User: The target is the phenylalanyl-tRNA synthetase alpha chain from Amycolatopsis: MSALPPVRRDLSIAVAAEDRAEDLGDRVRTALGEDADLVESVEIRHETPCAQLPQQALARLGAERHQKNLLVRLVLRPLDRTLSDAEANVLRDRAYAALHQGTEHQWSGSQPPQRKRGEAPGSRDSGFR

The starting design is a 63-residue minibinder: GLDVNLEDVENMSESELRRIVSVVYSEEEREFVRGASVEELALKVKSLLLILYGPELRIRVEQ

Structure prediction before any mutation:
Amino acid sequence: MSALPPVRRDLSIAVAAEDRAEDLGDRVRTALGEDADLVESVEIRHETPCAQLPQQALARLGAERHQKNLLVRLVLRPLDRTLSDAEANVLRDRAYAALHQGTEHQWSGSQPPQRKRGEAPGSRDSGFR
Amino acid sequence: GLDVNLEDVENMSESELRRIVSVVYSEEEREFVRGASVEELALKVKSLLLILYGPELRIRVEQ
């Protein structure tokens, strides 16, 4: 039994309303190929119909109102070696690309300026400067 | 400012979560979380922060 602690990464994605946790796990493992054995679990933590999301969240996901938003936890368990944060982040981004069905991938590889209400009015925009 | 990371969200009190909401969220985003239980509030806040800011989130919250 491995004594190494698991690494957890949370994703917030848009998927078809009928998608189930088993379907998500299968898609992640298929996408990760040789790294599929690192995936201990893919867990749905929270589910929201996209029709109930704020408009800015829909825009950042590129999601349709008939879809649903899932908060998903990817649990990665290394077998022989510690998994670095950089390695885990690469796996998370590949899982995101395989699972997310919205047309916008706002945070994978690029991070837009965030909108802040507690700071001076700014140039916070929808991912452009 | 106060740095907030995603791992801390699930351990926050209701008042801490509401403070993040008041500083970070627009009016529509605040409505999304209105009335949620403490447990559901944490998950809704985490999900929305991930959507708006991504997984390497460092939110600076003015006190």

Where does it sit?

Model: All structures and binding outcomes here are computed predictions, not measurements. The binder's fourth helix lies across target strands bearing Asp10, Ser12, His46, Asn69 and Leu71, and reaches the helical Ala57, Arg60 and Leu61. Its third helix covers the target loop from Gln52 to Pro54. Binder Glu10 pairs with target Arg45 and Arg73, while a binder loop meets target Arg92 and Trp107. Each step is compared with the reference, the best design so far.

User: Binder Ser26 has no steady contact, while Ser47 hydrogen-bonds to target Ser12 and Asn69 and touches Leu71. With Ser26 to Asp and Ser47 to Tyr, is binding tighter or looser?

Model: Looser, by prediction, so neither edit stays. Asp26 grazes target Gln56. Tyr47 adds target His46, Thr48 and Leu53 but loses Ser12, and the binder shifts. The ring may be too bulky for this polar spot.

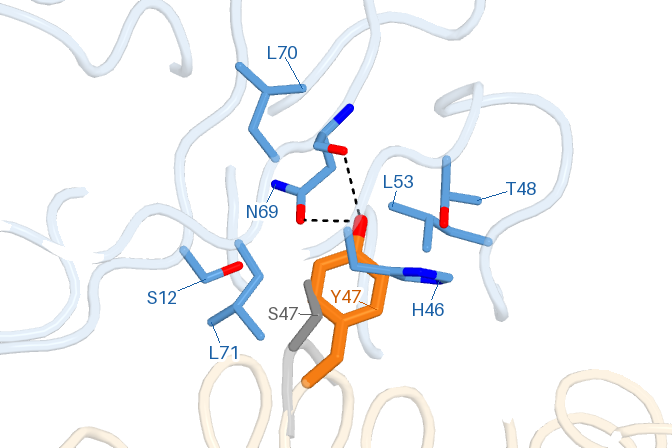
Ser47 to Tyr, old side chain gray and new orange, with target residues including Ser12, His46 and Asn69 in blue. The close-ups each come from a single predicted structure, whose polar contacts are dashed; the text follows the consensus of the predictions, so the two can differ.

User: Arg30, in the binder's third helix, has no lasting target contact. Would Arg30 to Met disrupt binding?

Model: No, predicted binding looks undisturbed, and the reference stands. Methionine finds no partner either, which probably explains the tolerance despite a shifted pose.

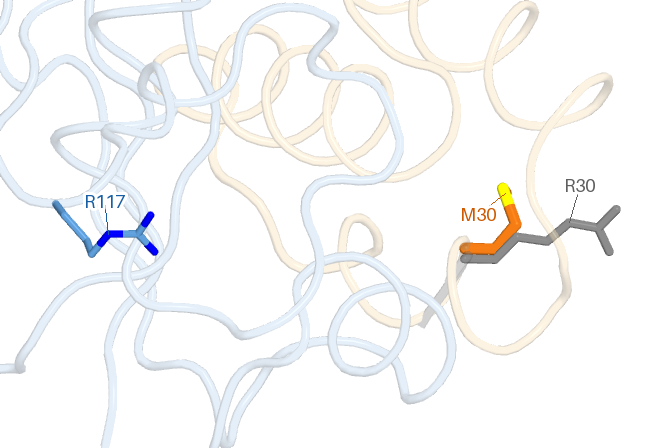
Arg30 to Met, with target Arg117.

User: Binder Phe32 rests against target Thr48, Gln52, Leu53 and Pro54. Does Phe32 to Tyr raise, lower or preserve binding?

Model: It raises predicted binding greatly and becomes the reference. Tyr32 keeps only target Gln52 and Leu53, but the binder resettles: Tyr25 meets target Pro54, Glu29 hydrogen-bonds to the target's Gln55 backbone, and Lys44 to target His46. The gain may come from this new seating.

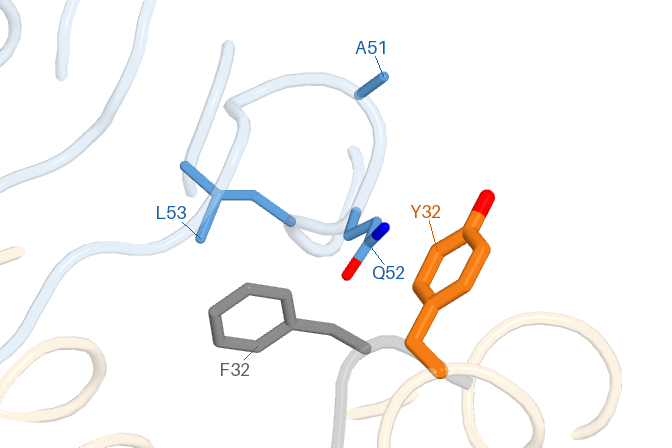
Phe32 to Tyr, old binder overlaid on the new pose, with target Ala51, Gln52 and Leu53.

User: In the fourth helix, Leu43 touches target His46 and Leu71; Leu50, target Asp10 through Ser12; Ile51, target Ser12, Ala57, Arg60 and Leu61; and Leu52, target Gln56, Ala57 and Arg60. Do Leu43 to Arg, Leu50 to Phe, Ile51 to Val and Leu52 to Met tighten or loosen binding?

Model: They loosen predicted binding greatly and are dropped. No reliable pose emerges, so new contacts are unknown. Reshaping so much of the hydrophobic face plausibly spoils its fit.

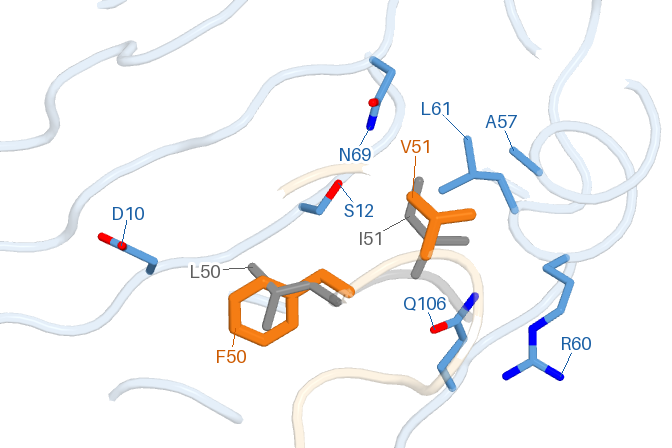
Ile51 to Val and Leu50 to Phe, with target Asp10, Ser12, Ala57 and Leu61.

User: Binder Glu29 and Tyr32 hold the target's Gln52 to Gln55 stretch, Leu50 its strand and Leu52 its helix. Would Glu29 to Gln, Tyr32 to Leu, Leu50 to Val and Leu52 to Asp disrupt binding?

Model: Yes, modelled binding suffers, so the reference holds. Asp52 forms a salt bridge with target Arg60 but abandons Gln56 and Ala57. Gln29 loses its hydrogen bond, Leu32 only brushes target Gln52, and Val50 loses target Asp10. The lost packing may outweigh the new charge pair.

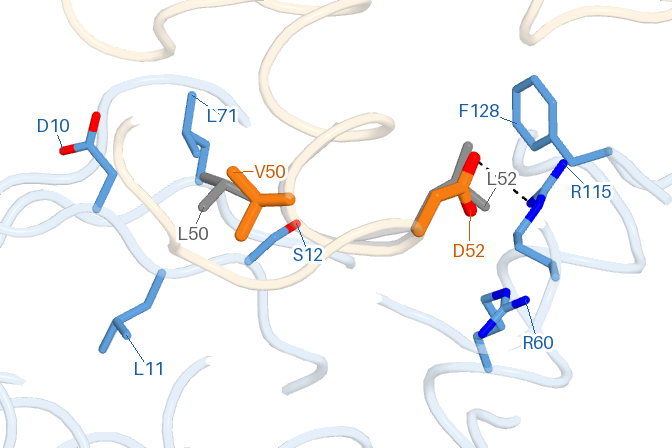
Leu50 to Val and Leu52 to Asp, old binder overlaid on the new pose, with target Ser12 and Arg60.

User: Binder Ile51 sits among target Ser12, Ala57, Arg60 and Leu61; the binder's loop residue Leu57 has no steady partner. What do Ile51 to Ala and Leu57 to Ala do to binding?

Model: They raise it in the prediction, and both carry forward. Ala51 touches only target Leu61, and binder Leu50 loses target Leu11. These contacts don't explain the gain, and neither edit can be credited alone.

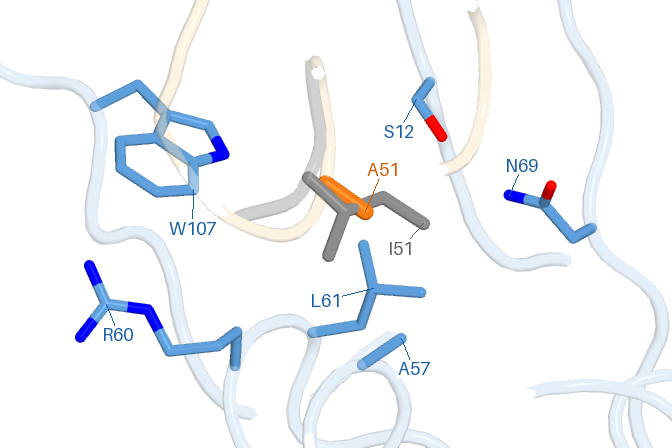
Ile51 to Ala, with target Ser12, Ala57, Arg60 and Leu61.

User: Binder Glu10 pairs with target Arg45 and Arg73, and Lys46 with target Asp10. Leu43 touches target Arg45, His46 and Leu71, and Tyr53 grazes target Trp107. Is binding tighter or looser with Glu10 to Trp, Leu43 to Gln, Lys46 to Tyr and Tyr53 to Val?

Model: Far looser, as computed, so none stays. Gln43 and Tyr46 hydrogen-bond to target His46 and Asp10 respectively, while Trp10 and Val53 hardly reach the target. Losing the salt bridges, including binder Glu56's with target Arg92, is a likely cause.

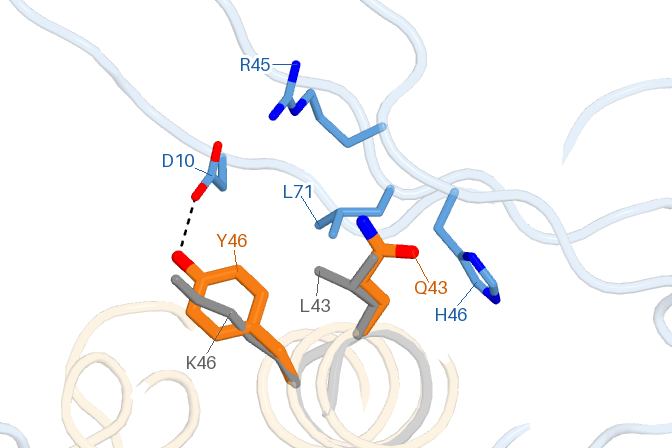
Lys46 to Tyr and Leu43 to Gln, old binder overlaid on the new pose, with target Asp10 and His46.

User: Binder Tyr25, in a loop, leans on target Pro54, and Ala51 on target Leu61. Would Tyr25 to Ile and Ala51 to Tyr disrupt binding?

Model: Yes, predicted binding falls sharply, and both are discarded. Ile25 keeps its contact and Tyr51 adds target Ala57, but binder Lys44 and Ser47 lose hydrogen bonds. The large ring may lever the helix away from the strands.

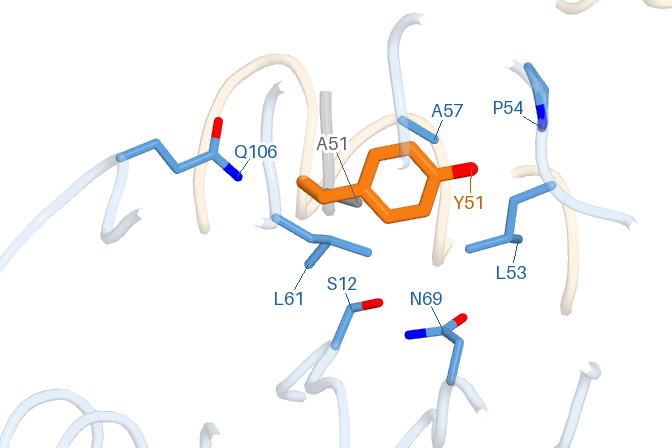
Ala51 to Tyr, with target Ala57 and Leu61.

User: Binder Glu29 contacts target Pro54 and Gln55, Ala51 and Leu52 meet the adjoining target helix, and Glu56 bonds to target Asn89 and Arg92. Do Glu29 to Asp, Ala51 to Pro, Leu52 to Gln and Glu56 to Ser raise, lower or preserve binding?

Model: They lower predicted binding greatly; the reference stays. The new residues at 29, 51 and 52 all reach target Arg60, but Ser56 only skims its former partners. Proline may distort the fourth helix, though its effect isn't isolated.

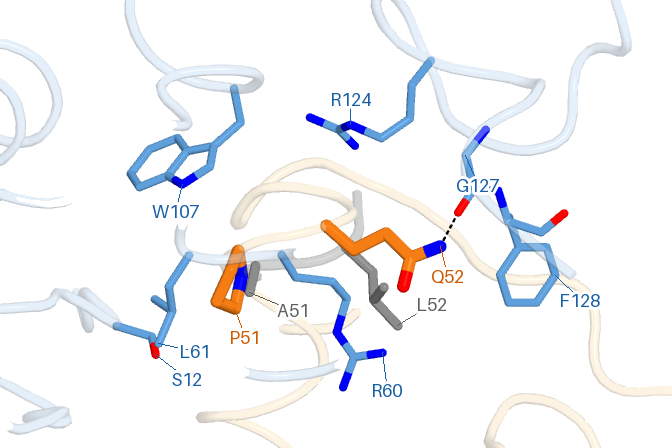
Ala51 to Pro and Leu52 to Gln, old binder overlaid on the new pose, with target Arg60 and Leu61.

User: Binder Tyr32 now touches target Gln52; Leu50, target Asp10 and Ser12; Ala51, target Leu61; and Glu56, target Asn89 and Arg92. Do Tyr32 to Phe, Leu50 to Ile, Ala51 to Ile and Glu56 to Lys tighten or loosen binding?

Model: They tighten modelled binding, giving a new reference. Phe32 adds target Leu53, Ile51 adds target Ala57, and Ile50's backbone hydrogen-bonds to target Trp107. Lys56 has no steady partner. Fuller hydrophobic packing may more than repay the lost salt bridge.

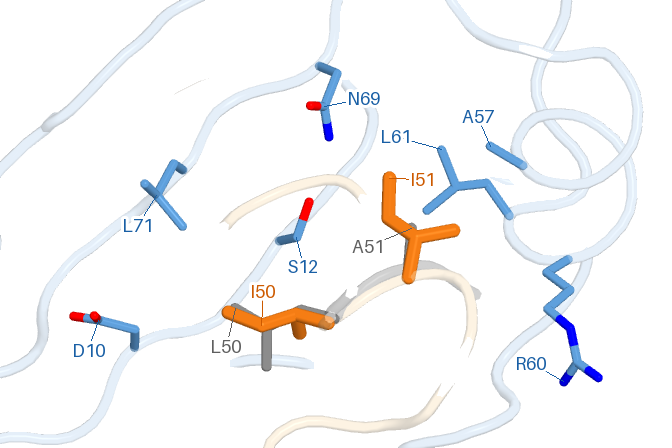
Ala51 to Ile and Leu50 to Ile, with target Asp10, Ser12, Ala57 and Leu61.

User: Arg18, in the binder's second helix, lacks a stable contact, and Tyr53 grazes target Trp107. Would Arg18 to Gln and Tyr53 to Phe disrupt binding?

Model: Yes, severely in the prediction, so neither is kept. Gln18 remains unengaged and Phe53 brushes target Pro113 and Arg115. The pose moves, costing binder Tyr25, Glu29 and Lys44 contacts while Glu28 gains some. The edited residues' own contacts don't explain so large a loss.

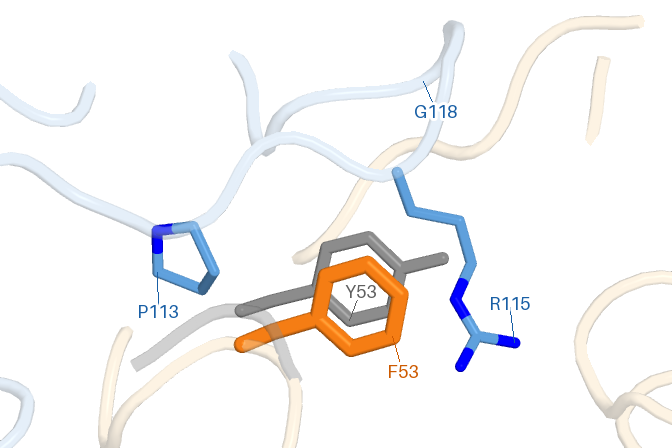
Tyr53 to Phe, old binder overlaid on the new pose, with target Pro113 and Arg115.

User: Binder Tyr25 and Leu48 touch target Pro54; Phe32, target Gln52 and Leu53; and Leu52, target Gln56, Ala57 and Arg60. How do Tyr25 to Leu, Phe32 to Thr, Leu48 to Val and Leu52 to Val affect binding?

Model: They lower computed binding and are dropped. Most contacts survive, but Thr32 misses target Leu53, and binder Lys44 loses its bond to target Thr48. Smaller side chains probably cover the loop less fully.

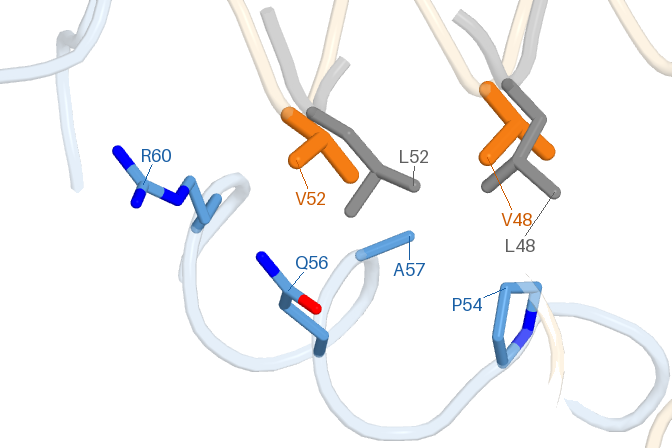
Leu52 to Val and Leu48 to Val, with target Pro54, Gln56, Ala57 and Arg60.

User: Binder Tyr25 and Leu48 share target Pro54, Ile50 contacts target Asp10, Ser12 and Trp107, and Val61, in a binder strand, has no steady partner. Is binding tighter or looser with Tyr25 to Phe, Leu48 to Val, Ile50 to Leu and Val61 to Ile?

Model: Neither; it is predicted to be about the same, and the reference remains. Backbone bonds to target Trp107 and Arg60 vanish, as does the bond to Thr48, while one to Ser12 returns. These conservative swaps apparently preserve enough packing.

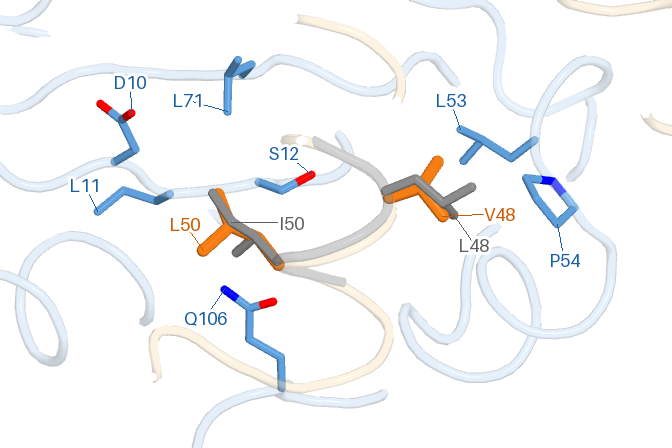
Ile50 to Leu and Leu48 to Val, with target Asp10, Ser12 and Pro54.

User: Binder Tyr53 skims target Trp107, and Lys56 is unpaired. Would Tyr53 to Phe and Lys56 to Asp disrupt binding?

Model: No, modelled binding looks undisturbed; the reference is unchanged. Phe53 makes no lasting contact, and Asp56 restores the salt bridge to target Arg92. That pair seems to add little, perhaps because water competes for both charges.

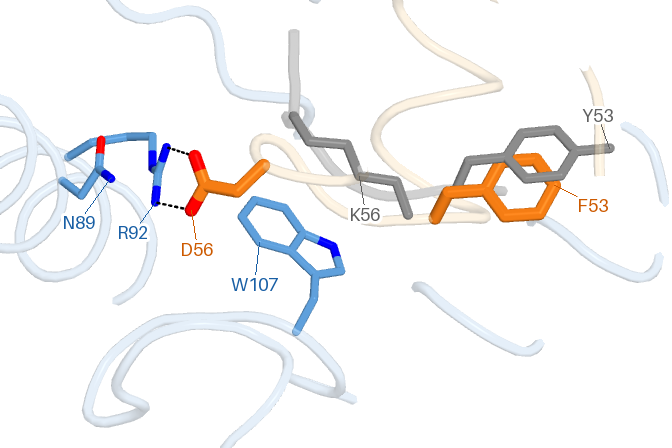
Lys56 to Asp and Tyr53 to Phe, with target Asn89, Arg92 and Trp107.

User: Binder Lys44 lies against target His46 and hydrogen-bonds to Thr48. Does Lys44 to Tyr raise, lower or preserve binding?

Model: It lowers predicted binding, so lysine stays. Tyr44 meets target Thr48, Leu53 and the Gln52 backbone, but binder Phe32 loses target Leu53, and binder Glu40 loses target His46. The ring seems to compete with its neighbours while giving up lysine's own interactions.

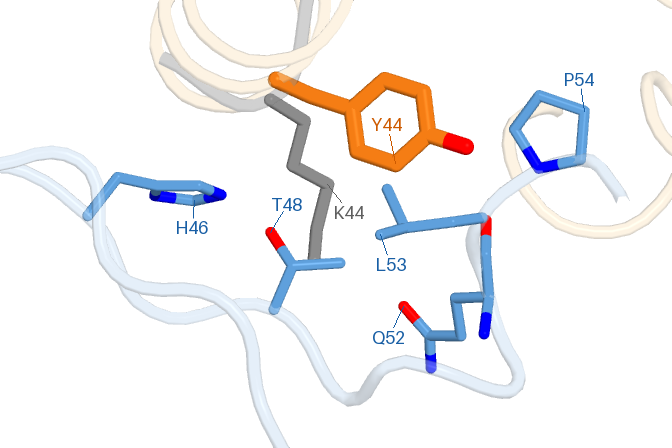
Lys44 to Tyr, with target His46, Thr48, Gln52 and Leu53.

User: Binder Phe32 touches target Gln52 and Leu53; Glu40, target His46; and Pro55, target Arg92 and Trp107, which binder Tyr53 also grazes. Would Phe32 to Leu, Glu40 to Asp, Tyr53 to Arg and Pro55 to Phe disrupt binding?

Model: Yes, computed binding drops steeply, and none carries forward. Asp40 hydrogen-bonds to target His46, but Leu32 loses target Leu53 and Arg53 finds no partner. Phe55 trades target Trp107 for Tyr96 and Ser108. Losing the ring at 32 and proline's rigidity may both contribute.

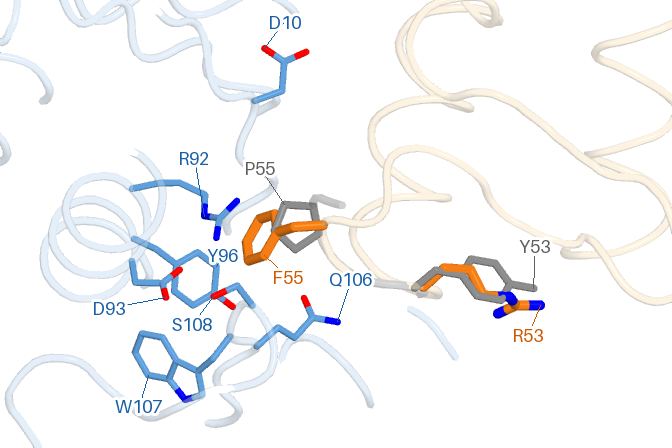
Pro55 to Phe and Tyr53 to Arg, with target Arg92, Tyr96 and Trp107.

User: With binder Phe32 on target Gln52 and Leu53, what does Phe32 to Tyr alone do to binding in this reference?

Model: It preserves predicted binding, and phenylalanine stays. Tyrosine touches the same residues. Its earlier benefit probably depended on reseating the binder, which doesn't happen here.

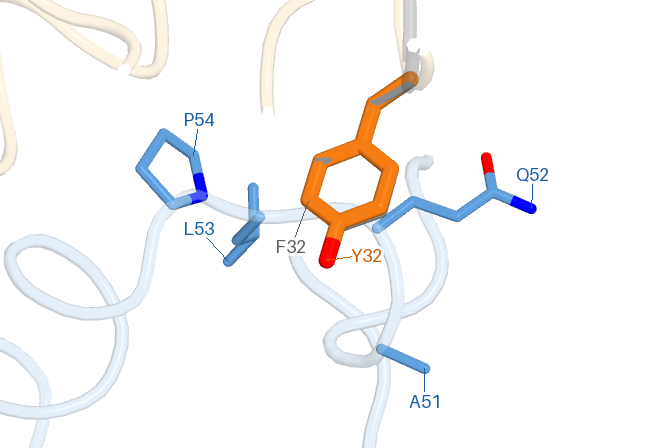
Phe32 to Tyr, with target Gln52, Leu53 and Pro54.

User: Binder Tyr25 touches target Pro54; Ser47, target Ser12, Asn69 and Leu71; and Ile50, target Asp10, Ser12 and Trp107, which binder Tyr53 brushes. Do Tyr25 to Leu, Ser47 to Tyr, Ile50 to His and Tyr53 to Leu tighten or loosen binding?

Model: They loosen predicted binding greatly and are discarded. Tyr47 spreads across the target strands, but both it and His50 lose target Ser12, while Leu25 and Leu53 end up by target Arg115. Bulk at 47 may again displace the helix.

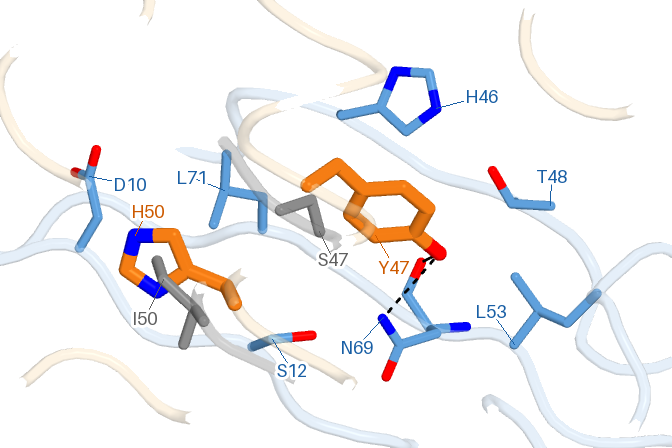
Ser47 to Tyr and Ile50 to His, old binder overlaid on the new pose, with target Ser12, Asn69 and Leu71.

User: Which design is best overall?

Model: The one from the tenth step: GLDVNLEDVENMSESELRRIVSVVYSEEEREFVRGASVEELALKVKSLLIILYGPKARIRVEQ

It is predicted to bind far better than the start. Its net edits are Leu50 to Ile, Glu56 to Lys and Leu57 to Ala.

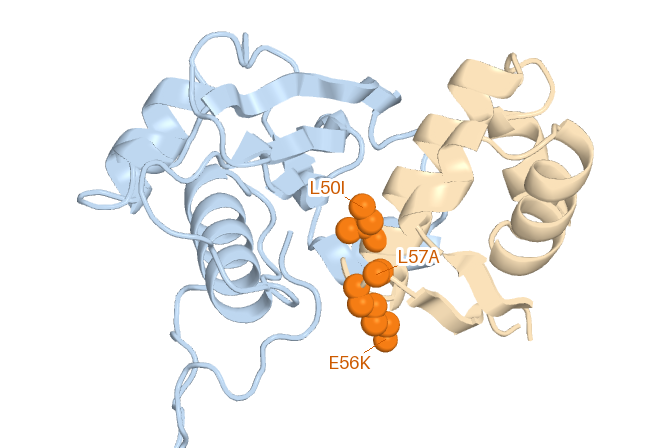
The final complex, target pale blue and binder pale orange, with side chains that differ from the start as orange spheres.

User: What does this target want from a binder?

Model: The predictions favor a closely seated fourth helix. It offers a small, polar Ser47 to target Ser12 and Asn69, Lys44 to target His46 and Thr48, and an aliphatic face: leucine at 43 and 52, leucine or valine at 48, isoleucine or leucine at 50, and isoleucine or alanine at 51. They also favor aromatic rings at binder 25 and 32 on the target loop, Glu29 at the target's Gln55 backbone, Pro55 against target Trp107, and Glu10 and Lys46 matching the charged strands. A salt bridge from binder 56 looks optional.

They disfavor tyrosine at binder 44, 47 or 51, proline at 51, smaller residues at 32, and removing the charges at 10 and 46. Of these, only the edit at 44 is tested alone, so the others are inferences from combined edits.